The target is a DUF2442 domain-containing protein from Hyphomicrobiales, and the sequence used may be just one domain of it. Its site combines a run of beta strands with neighbouring helices and loops, and carries both hydrophobic and charged side chains.

Target sequence: MKKLPRVATAEPVIHGVLKLIFLDGYEGVIDLRPLIARGKVFTWLQDPENFSGVRVDEYGHSISWTDESGYTLDFGADSLRRDCERQAEIHKLMVG

Starting binder, a nanobody (VHH): EVQLVESGGRLVRTGGSLRLSCAASGDTSGIDSMGWFRQAPGKEREVVAEIFFELDPKYHADFVKGRFTISRDNAKNTVYLQMNSLKPEDTAVYYCAAAGDSLTGDDVDHWGQGTQVTVSS

Backbone model:
């Protein structure tokens, strides 16, 4: 049975980009700038102070932000891990 | 053309649970988000939840906080709304929606026909 990933920490490294550390020790970087540039529900995160307010779920299942209206935007740990691993695999292929 | 087909709406008691499904068919290549709106009698249609196809971020309205959860099955082009701890004020027609960008505002590209959810005391 494959374990579901859990996030330990999520920290902005620049506006729109997070460094993630998972409970199993995996480290990855995820670039959210393309999503944030869409505006709409992501407009709140175009302010660097709001982006820095990211929170990790108590059990590490997701990361989230709450906008000024109380609406929540969240990313699941499984999707984040999958994207981190996909980008790392693409990078290996490009440099190899 | 895109077609959205909702299912799962029915009568449930206060405190009950219900799962709505929405399957998208046709040429879905231009869709980047899907989600749910609801419209109660005499009220404006309002967004309930949205999921974006890039990284599957989920956006939930404040009034459903902790009670409803949107999810997606990529293999089936299907989104779900798990509705827990239902209240009479959740009574509404629930509409599936899809967009090439975001569901907020007037930018919905495709609507389903709606599915009635009724929560009784």
């Amino acid at each position: 049975m494959k374990k579901l990933p859990r996030v330990a920490t999520a920290e902005p490294v620049i506006h729109g980009v997070l460094k993630l550390i998972f409970l199993d020790g995996y480290e990855g970087v995820i670039d959210l700038r393309p999503l944030i540039a869409r505006g709409k529900v992501f407009t709140w995160l175009q302010d660097p102070e709001n982006f820095s307010g990211v929170r990790v779920d108590e059990y590490g299942h997701s990361i989230s932000w709450t906008d000024e209206s109380g609406y929540t935007l969240d990313f699941g740990a499984d999707s984040l891990r999958r994207d981190c691993e996909r980008q790392a695999e693409i990078h290996k292929l490009m440099v190899g | 053309e895109v077609q959205l087909v909702e299912s799962g709406g029915r009568l449930v008691r206060t405190g009950g649970s219900l799962r709505l499904s929405c399957a998208a068919s046709g040429d879905t290549s231009g869709i980047d988000s899907m989600g749910w709106f609801r419209q109660a009698p005499g009220k404006e249609r309002e967004v309930v939840a949205e999921i974006f196809f890039e990284l599957d971020p989920k956006y939930h309205a404040d009034f459903v906080k902790g009670r409803f959860t949107i999810s997606r099955d990529n293999a089936k082009n299907t989104v779900y709304l798990q509705m827990n701890s239902l209240k009479p004020e959740d009574t509404a027609v629930y509409y599936c929606a899809a967009a090439g960008d975001s569901l907020t505002g007037d930018d919905v590209d495709h609507w389903g026909q709606g599915t009635q959810v009724t929560v009784s005391s």

All structures and binding outcomes here were computed predictions, and none was measured in an experiment. Residues are numbered sequentially along each chain, not by an antibody scheme. Each mutant was made from the best design so far and compared with it.

## Mutant 1: Y59E

The binder's Y59, in CDR2, lay against target V41, Y71 and L73 and hydrogen-bonded to D67. Changing it to glutamate caused a large predicted loss. E59 still reached V41 and Y71 but not L73 or D67, and binder L55, A61 and D62 also lost contacts. A charged carboxylate was probably a poor substitute for a ring on this mostly hydrophobic patch.

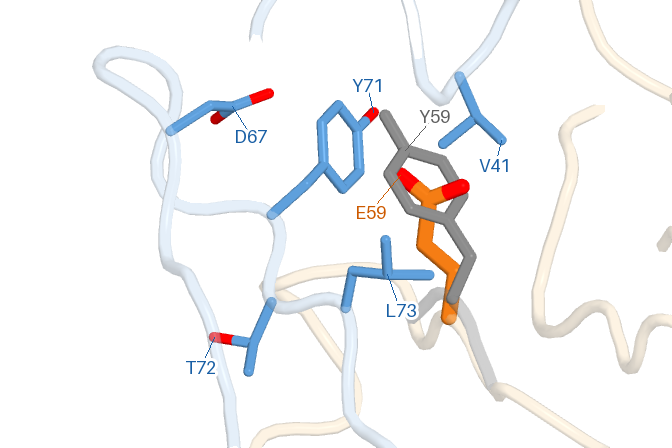
Y59E beside target V41, D67, Y71 and L73, with the old side chain in gray, the new one in orange and target residues in blue. The close-ups each come from a single predicted structure, whose polar contacts are dashed; only those that persist from model to model count as bonds in the text.

## Mutant 2: P57N

Asparagine replaced the CDR2 proline that rested on target F75. Predicted affinity was much lower, and the binder could not be placed reliably. Proline offers a nonpolar ring and restricts the backbone, so the change may have cost both fit and loop shape.

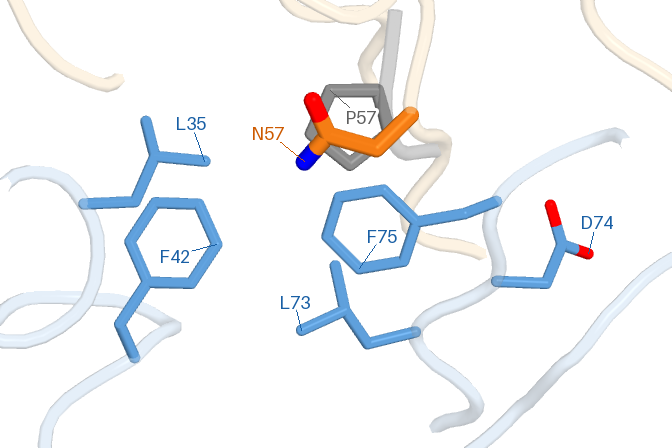
P57N with target L35, F42, L73, D74 and F75.

## Mutant 3: E54Y and S102V

Binder E54 in CDR2 touched target L35, while S102 in CDR3 touched target K40. Together, tyrosine and valine were predicted to impair binding severely. Y54 kept L35, and V102 reached V41 and F42 as well as K40. Although other contacts also formed, binder H60 lost its backbone hydrogen bond with target T72, Y59 its bond to D67, and L55 its contact with L35. The binder may have shifted out of alignment, but neither change can be blamed alone.

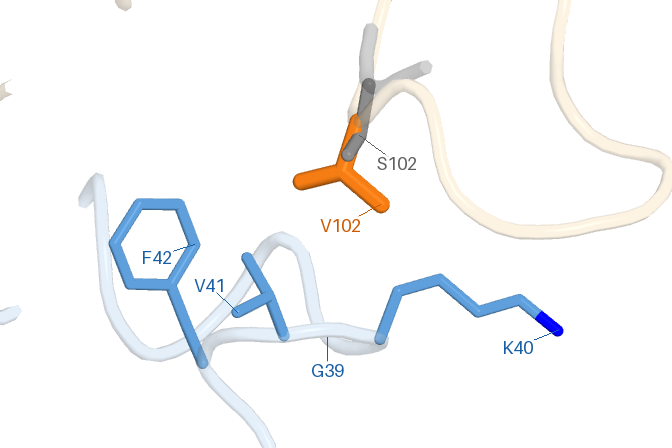
S102V with target G39, K40, V41 and F42.

## Mutant 4: F52A

This change removed the CDR2 ring that leaned on target V41 and F42. Predicted binding was essentially unchanged, and the alanine was not kept. A52 had no consistent contact with the target, which suggests that the ring had contributed little despite sitting in the interface.

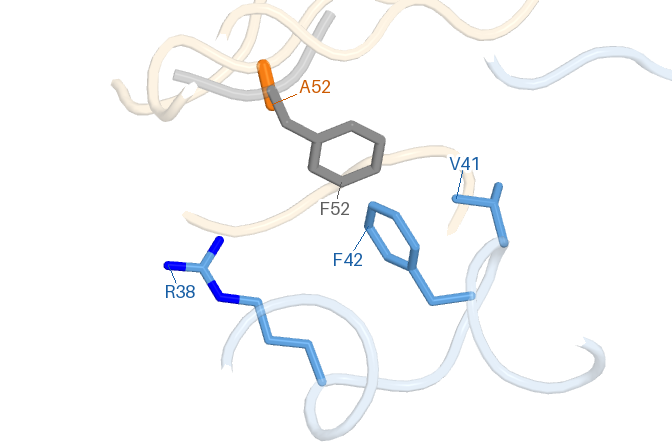
F52A with target R38, V41 and F42.

## Mutant 5: Y59W and D101R

Tryptophan replaced the tyrosine that contacted target V41, D67, Y71 and L73, and arginine replaced a CDR3 aspartate that only grazed target R38 and K40. The pair gave a predicted loss. R101 made a backbone hydrogen bond to R38, but W59 lost L73 and D67, and the bond between binder H60 and target T72 disappeared. The larger ring may have fitted poorly, though an arginine near basic target residues could also have hurt.

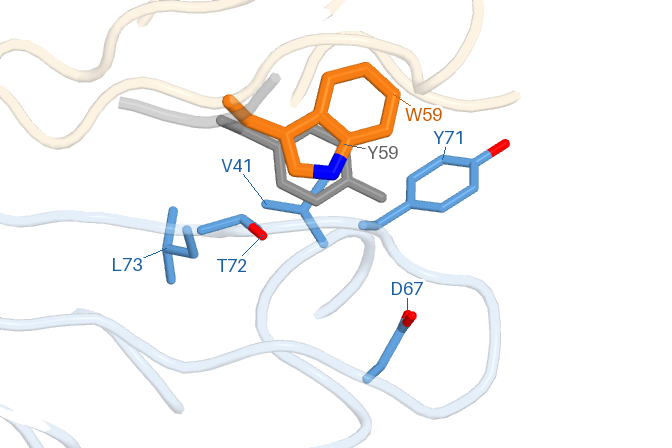
Y59W with target V41, D67, Y71, T72 and L73.

## Mutant 6: K58H

K58 in CDR2 formed a backbone-to-backbone hydrogen bond with target D74. With histidine there, predicted affinity was lower. The bond survived and binder H60 gained contact with target T72, so the contacts did not explain the drop. One possibility is that histidine, being mostly neutral, gave up lysine's longer-range attraction to D74.

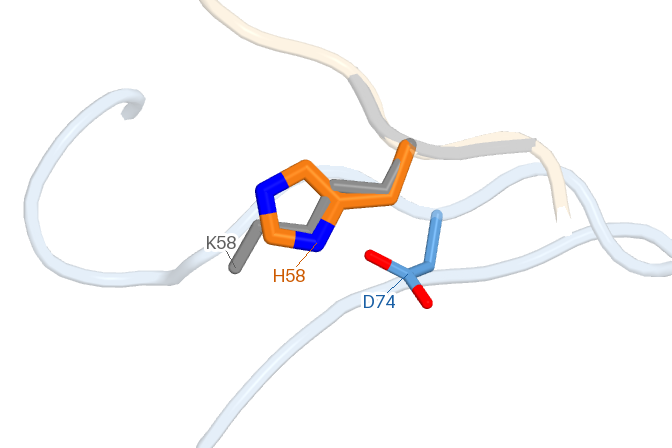
K58H with target D74.

## Mutant 7: D101P

Proline went into CDR3 in place of the aspartate at the fringe of target R38 and K40. Predicted affinity stayed about level, and the change was not carried forward. P101 made no lasting target contact, so there was apparently little to lose here.

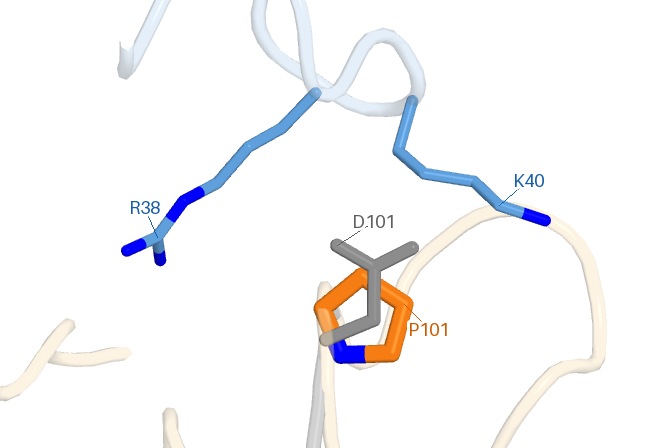
D101P with target R38 and K40.

## Mutant 8: K58H and Y59M

These changes altered CDR2 neighbours: K58, backbone-bonded to target D74, and Y59, which met target V41, D67, Y71 and L73. Predicted binding was greatly reduced. H58 kept the backbone bond and M59 the hydrophobic contacts, but the D67 bond was gone and binder L55 left target L35. Since K58H alone cost less, methionine probably added to the damage, perhaps because a flexible chain cannot mimic a flat ring.

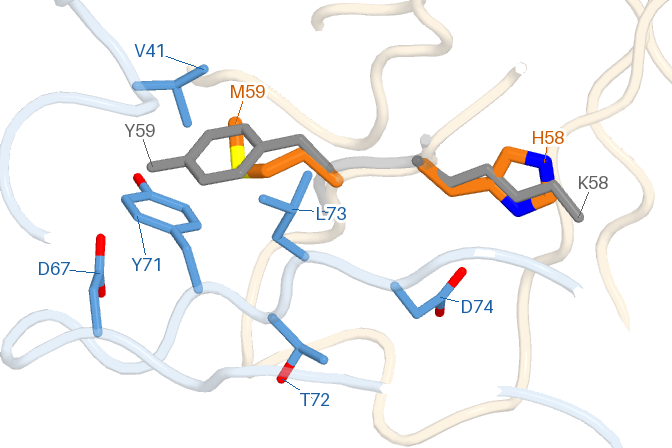
Y59M and K58H with target V41, D67, Y71, L73 and D74.

## Mutant 9: E50Q and D101G

Binder E50 in CDR2 only brushed target V41, much as D101 did R38 and K40. Glutamine and glycine made no real difference to predicted binding, and neither was kept. Neither new residue engaged the target steadily, consistent with both acids having been peripheral.

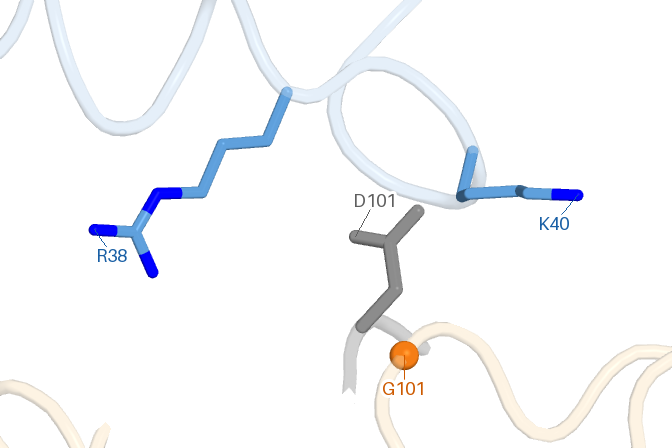
D101G with target R38 and K40.

## Mutant 10: F52V and L55D

In CDR2, F52 touched target V41 and F42, and L55 nestled among target L35, F75 and D83. Changing them to valine and aspartate brought a large predicted loss, with no dependable arrangement of the complex. L55D is the likelier cause, given that position 52 had tolerated alanine. It would put a negative charge against hydrophobic residues and beside the acidic D83, although it was not tested alone.

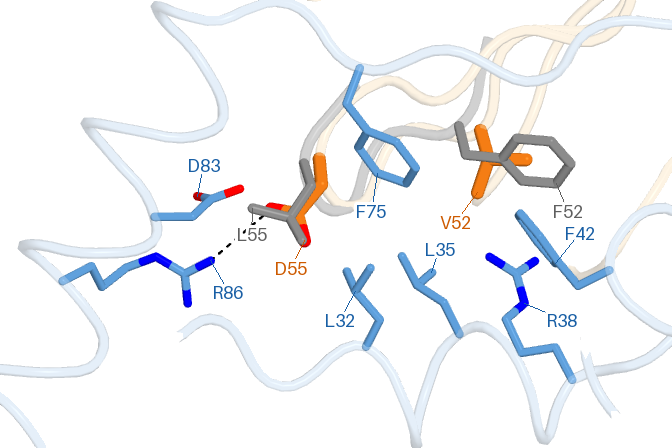
L55D and F52V with target L32, L35, F42, F75 and D83.

## Mutant 11: K58R

Arginine replaced the lysine whose backbone paired with target D74. This was predicted to improve binding, and the mutant displaced the starting sequence as the best design so far. R58 retained the backbone bond while also lying against D74 and forming a salt bridge with it. Its longer reach and broad guanidinium group probably let it meet a carboxylate that lysine had not engaged directly.

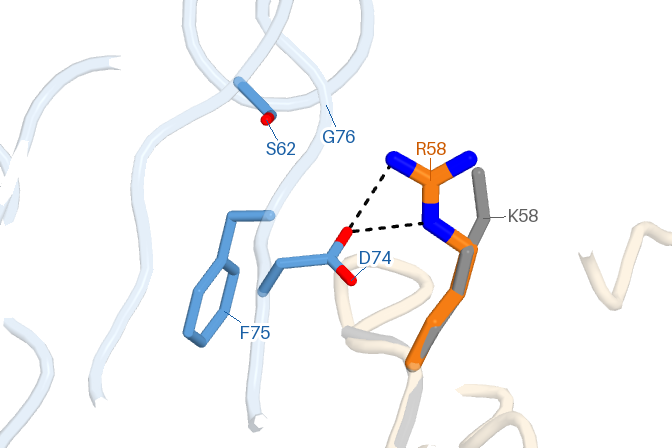
K58R with target S62, D74, F75 and G76.

## Mutant 12: E50P and P57W

In the design carrying R58, binder E50 skimmed target V41, and P57 sat against target F42 and F75. With proline at 50 and tryptophan at 57, predicted affinity was far lower. No trustworthy binding geometry emerged, as had happened with P57N. That again points to a need for P57, though proline at 50 could have disturbed the nanobody's own strand.

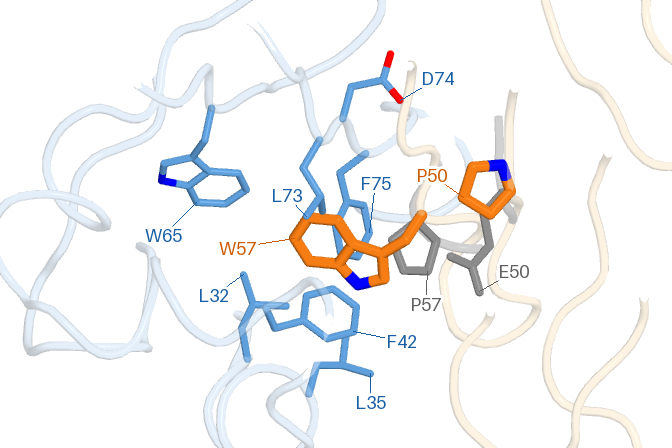
P57W and E50P with target L35, F42, W65, L73 and F75.

## Mutant 13: R58Q

Glutamine took the place of the arginine that held target D74 through both backbone and side chain. Predicted binding was reduced, so R58 stayed. Q58 kept only the backbone bond. Taken with the histidine result, this suggests that positive charge mattered here and polarity alone was not enough.

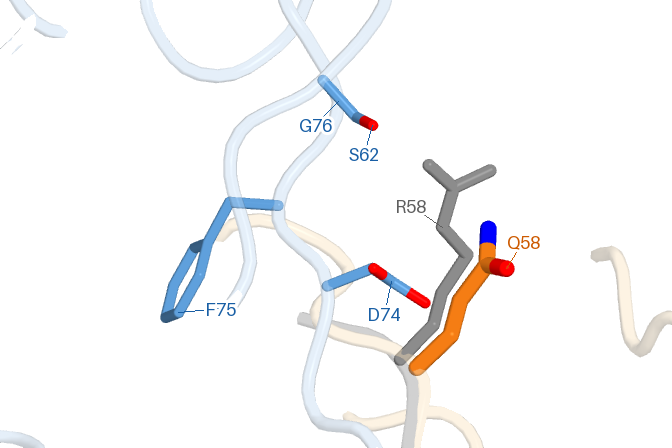
R58Q with target S62, D74, F75 and G76.

## Mutant 14: T104E

T104 in CDR3 made only glancing contact with target K40 and V41. Glutamate left predicted affinity about the same and was not retained. E104 remained just as marginal, so an acid merely near K40 was apparently not enough to make a salt bridge.

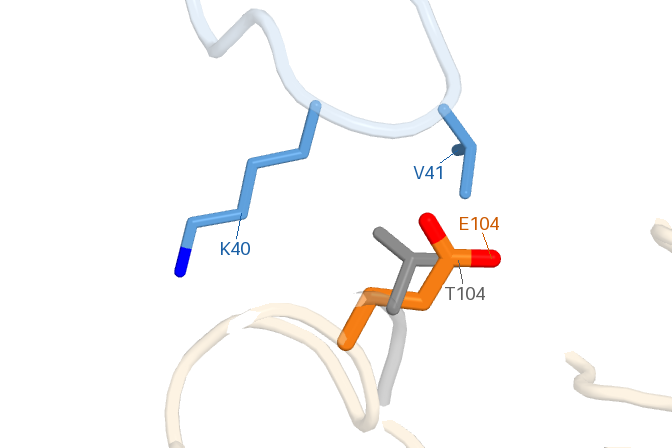
T104E with target K40 and V41.

## Mutant 15: F52P

Here proline replaced the CDR2 phenylalanine next to target V41 and F42. The result was a predicted loss. P52 still touched F42 but not V41. Because alanine had shed both contacts without a clear penalty, proline's constraint on the backbone is a better explanation than the missing ring.

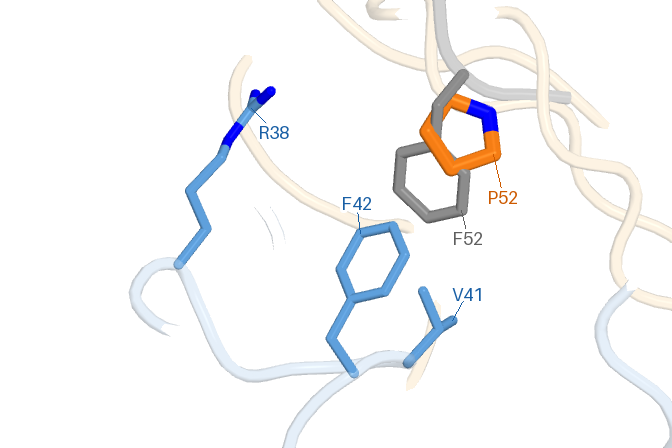
F52P with target R38, V41 and F42.

## Mutant 16: F52V and D101Y

Binder F52 contacted target V41 and F42, while D101, in the best design so far, made a backbone hydrogen bond and a salt bridge with target R38. Valine and tyrosine together gave a predicted gain, and both were kept. V52 touched only F42. Y101 gave up the salt bridge but kept the backbone bond, added a hydrogen bond to the R38 backbone, and lay along R38 and K40. An aromatic ring suits the long nonpolar stems of these basic residues, which may explain the gain, but the credit belongs to the pair of changes.

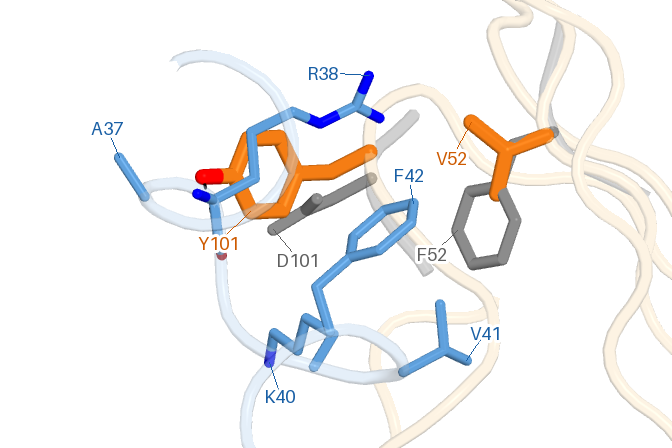
D101Y and F52V with target A37, R38, K40, V41 and F42.

## The resulting design and its lessons

The best design overall was mutant 16, carrying F52V, K58R and D101Y. Its predicted affinity was higher than that of the starting nanobody, and its interface was modelled with moderate confidence.

Final sequence: EVQLVESGGRLVRTGGSLRLSCAASGDTSGIDSMGWFRQAPGKEREVVAEIVFELDPRYHADFVKGRFTISRDNAKNTVYLQMNSLKPEDTAVYYCAAAGYSLTGDDVDHWGQGTQVTVSS

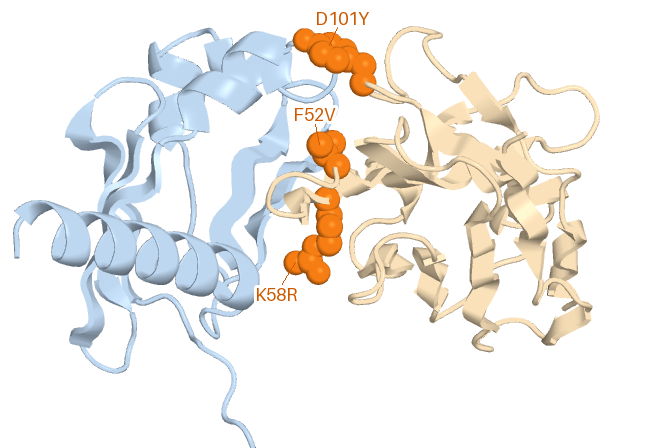
The whole final complex, with the target in pale blue, the binder in pale orange and the side chains that differ from the start as orange spheres.

The predictions favor a binder anchored by CDR2 and the framework just after it. The backbones of binder residues 58 and 60 paired with the target strand at D74 and T72. Around that pairing, the preferred side chains were a hydrophobic leucine at 55 against target L35 and F75, proline at 57 against F42 and F75, arginine at 58 for D74, and tyrosine at 59 across V41, Y71 and L73. That tyrosine's bond to D67 was absent from the final model, so its shape may matter more than its hydroxyl.

In CDR3, the predictions favor tyrosine at 101 along target R38 and K40, at least alongside valine at 52, while binder D107 supplied a salt bridge to K40. Positions 52, 101 and 104 tolerated some variation. The predictions argue against replacing P57 or Y59, removing the positive charge at 58, placing proline at 52, combining E54Y with S102V, and introducing acids where positions 55 and 59 meet the target's hydrophobic surface.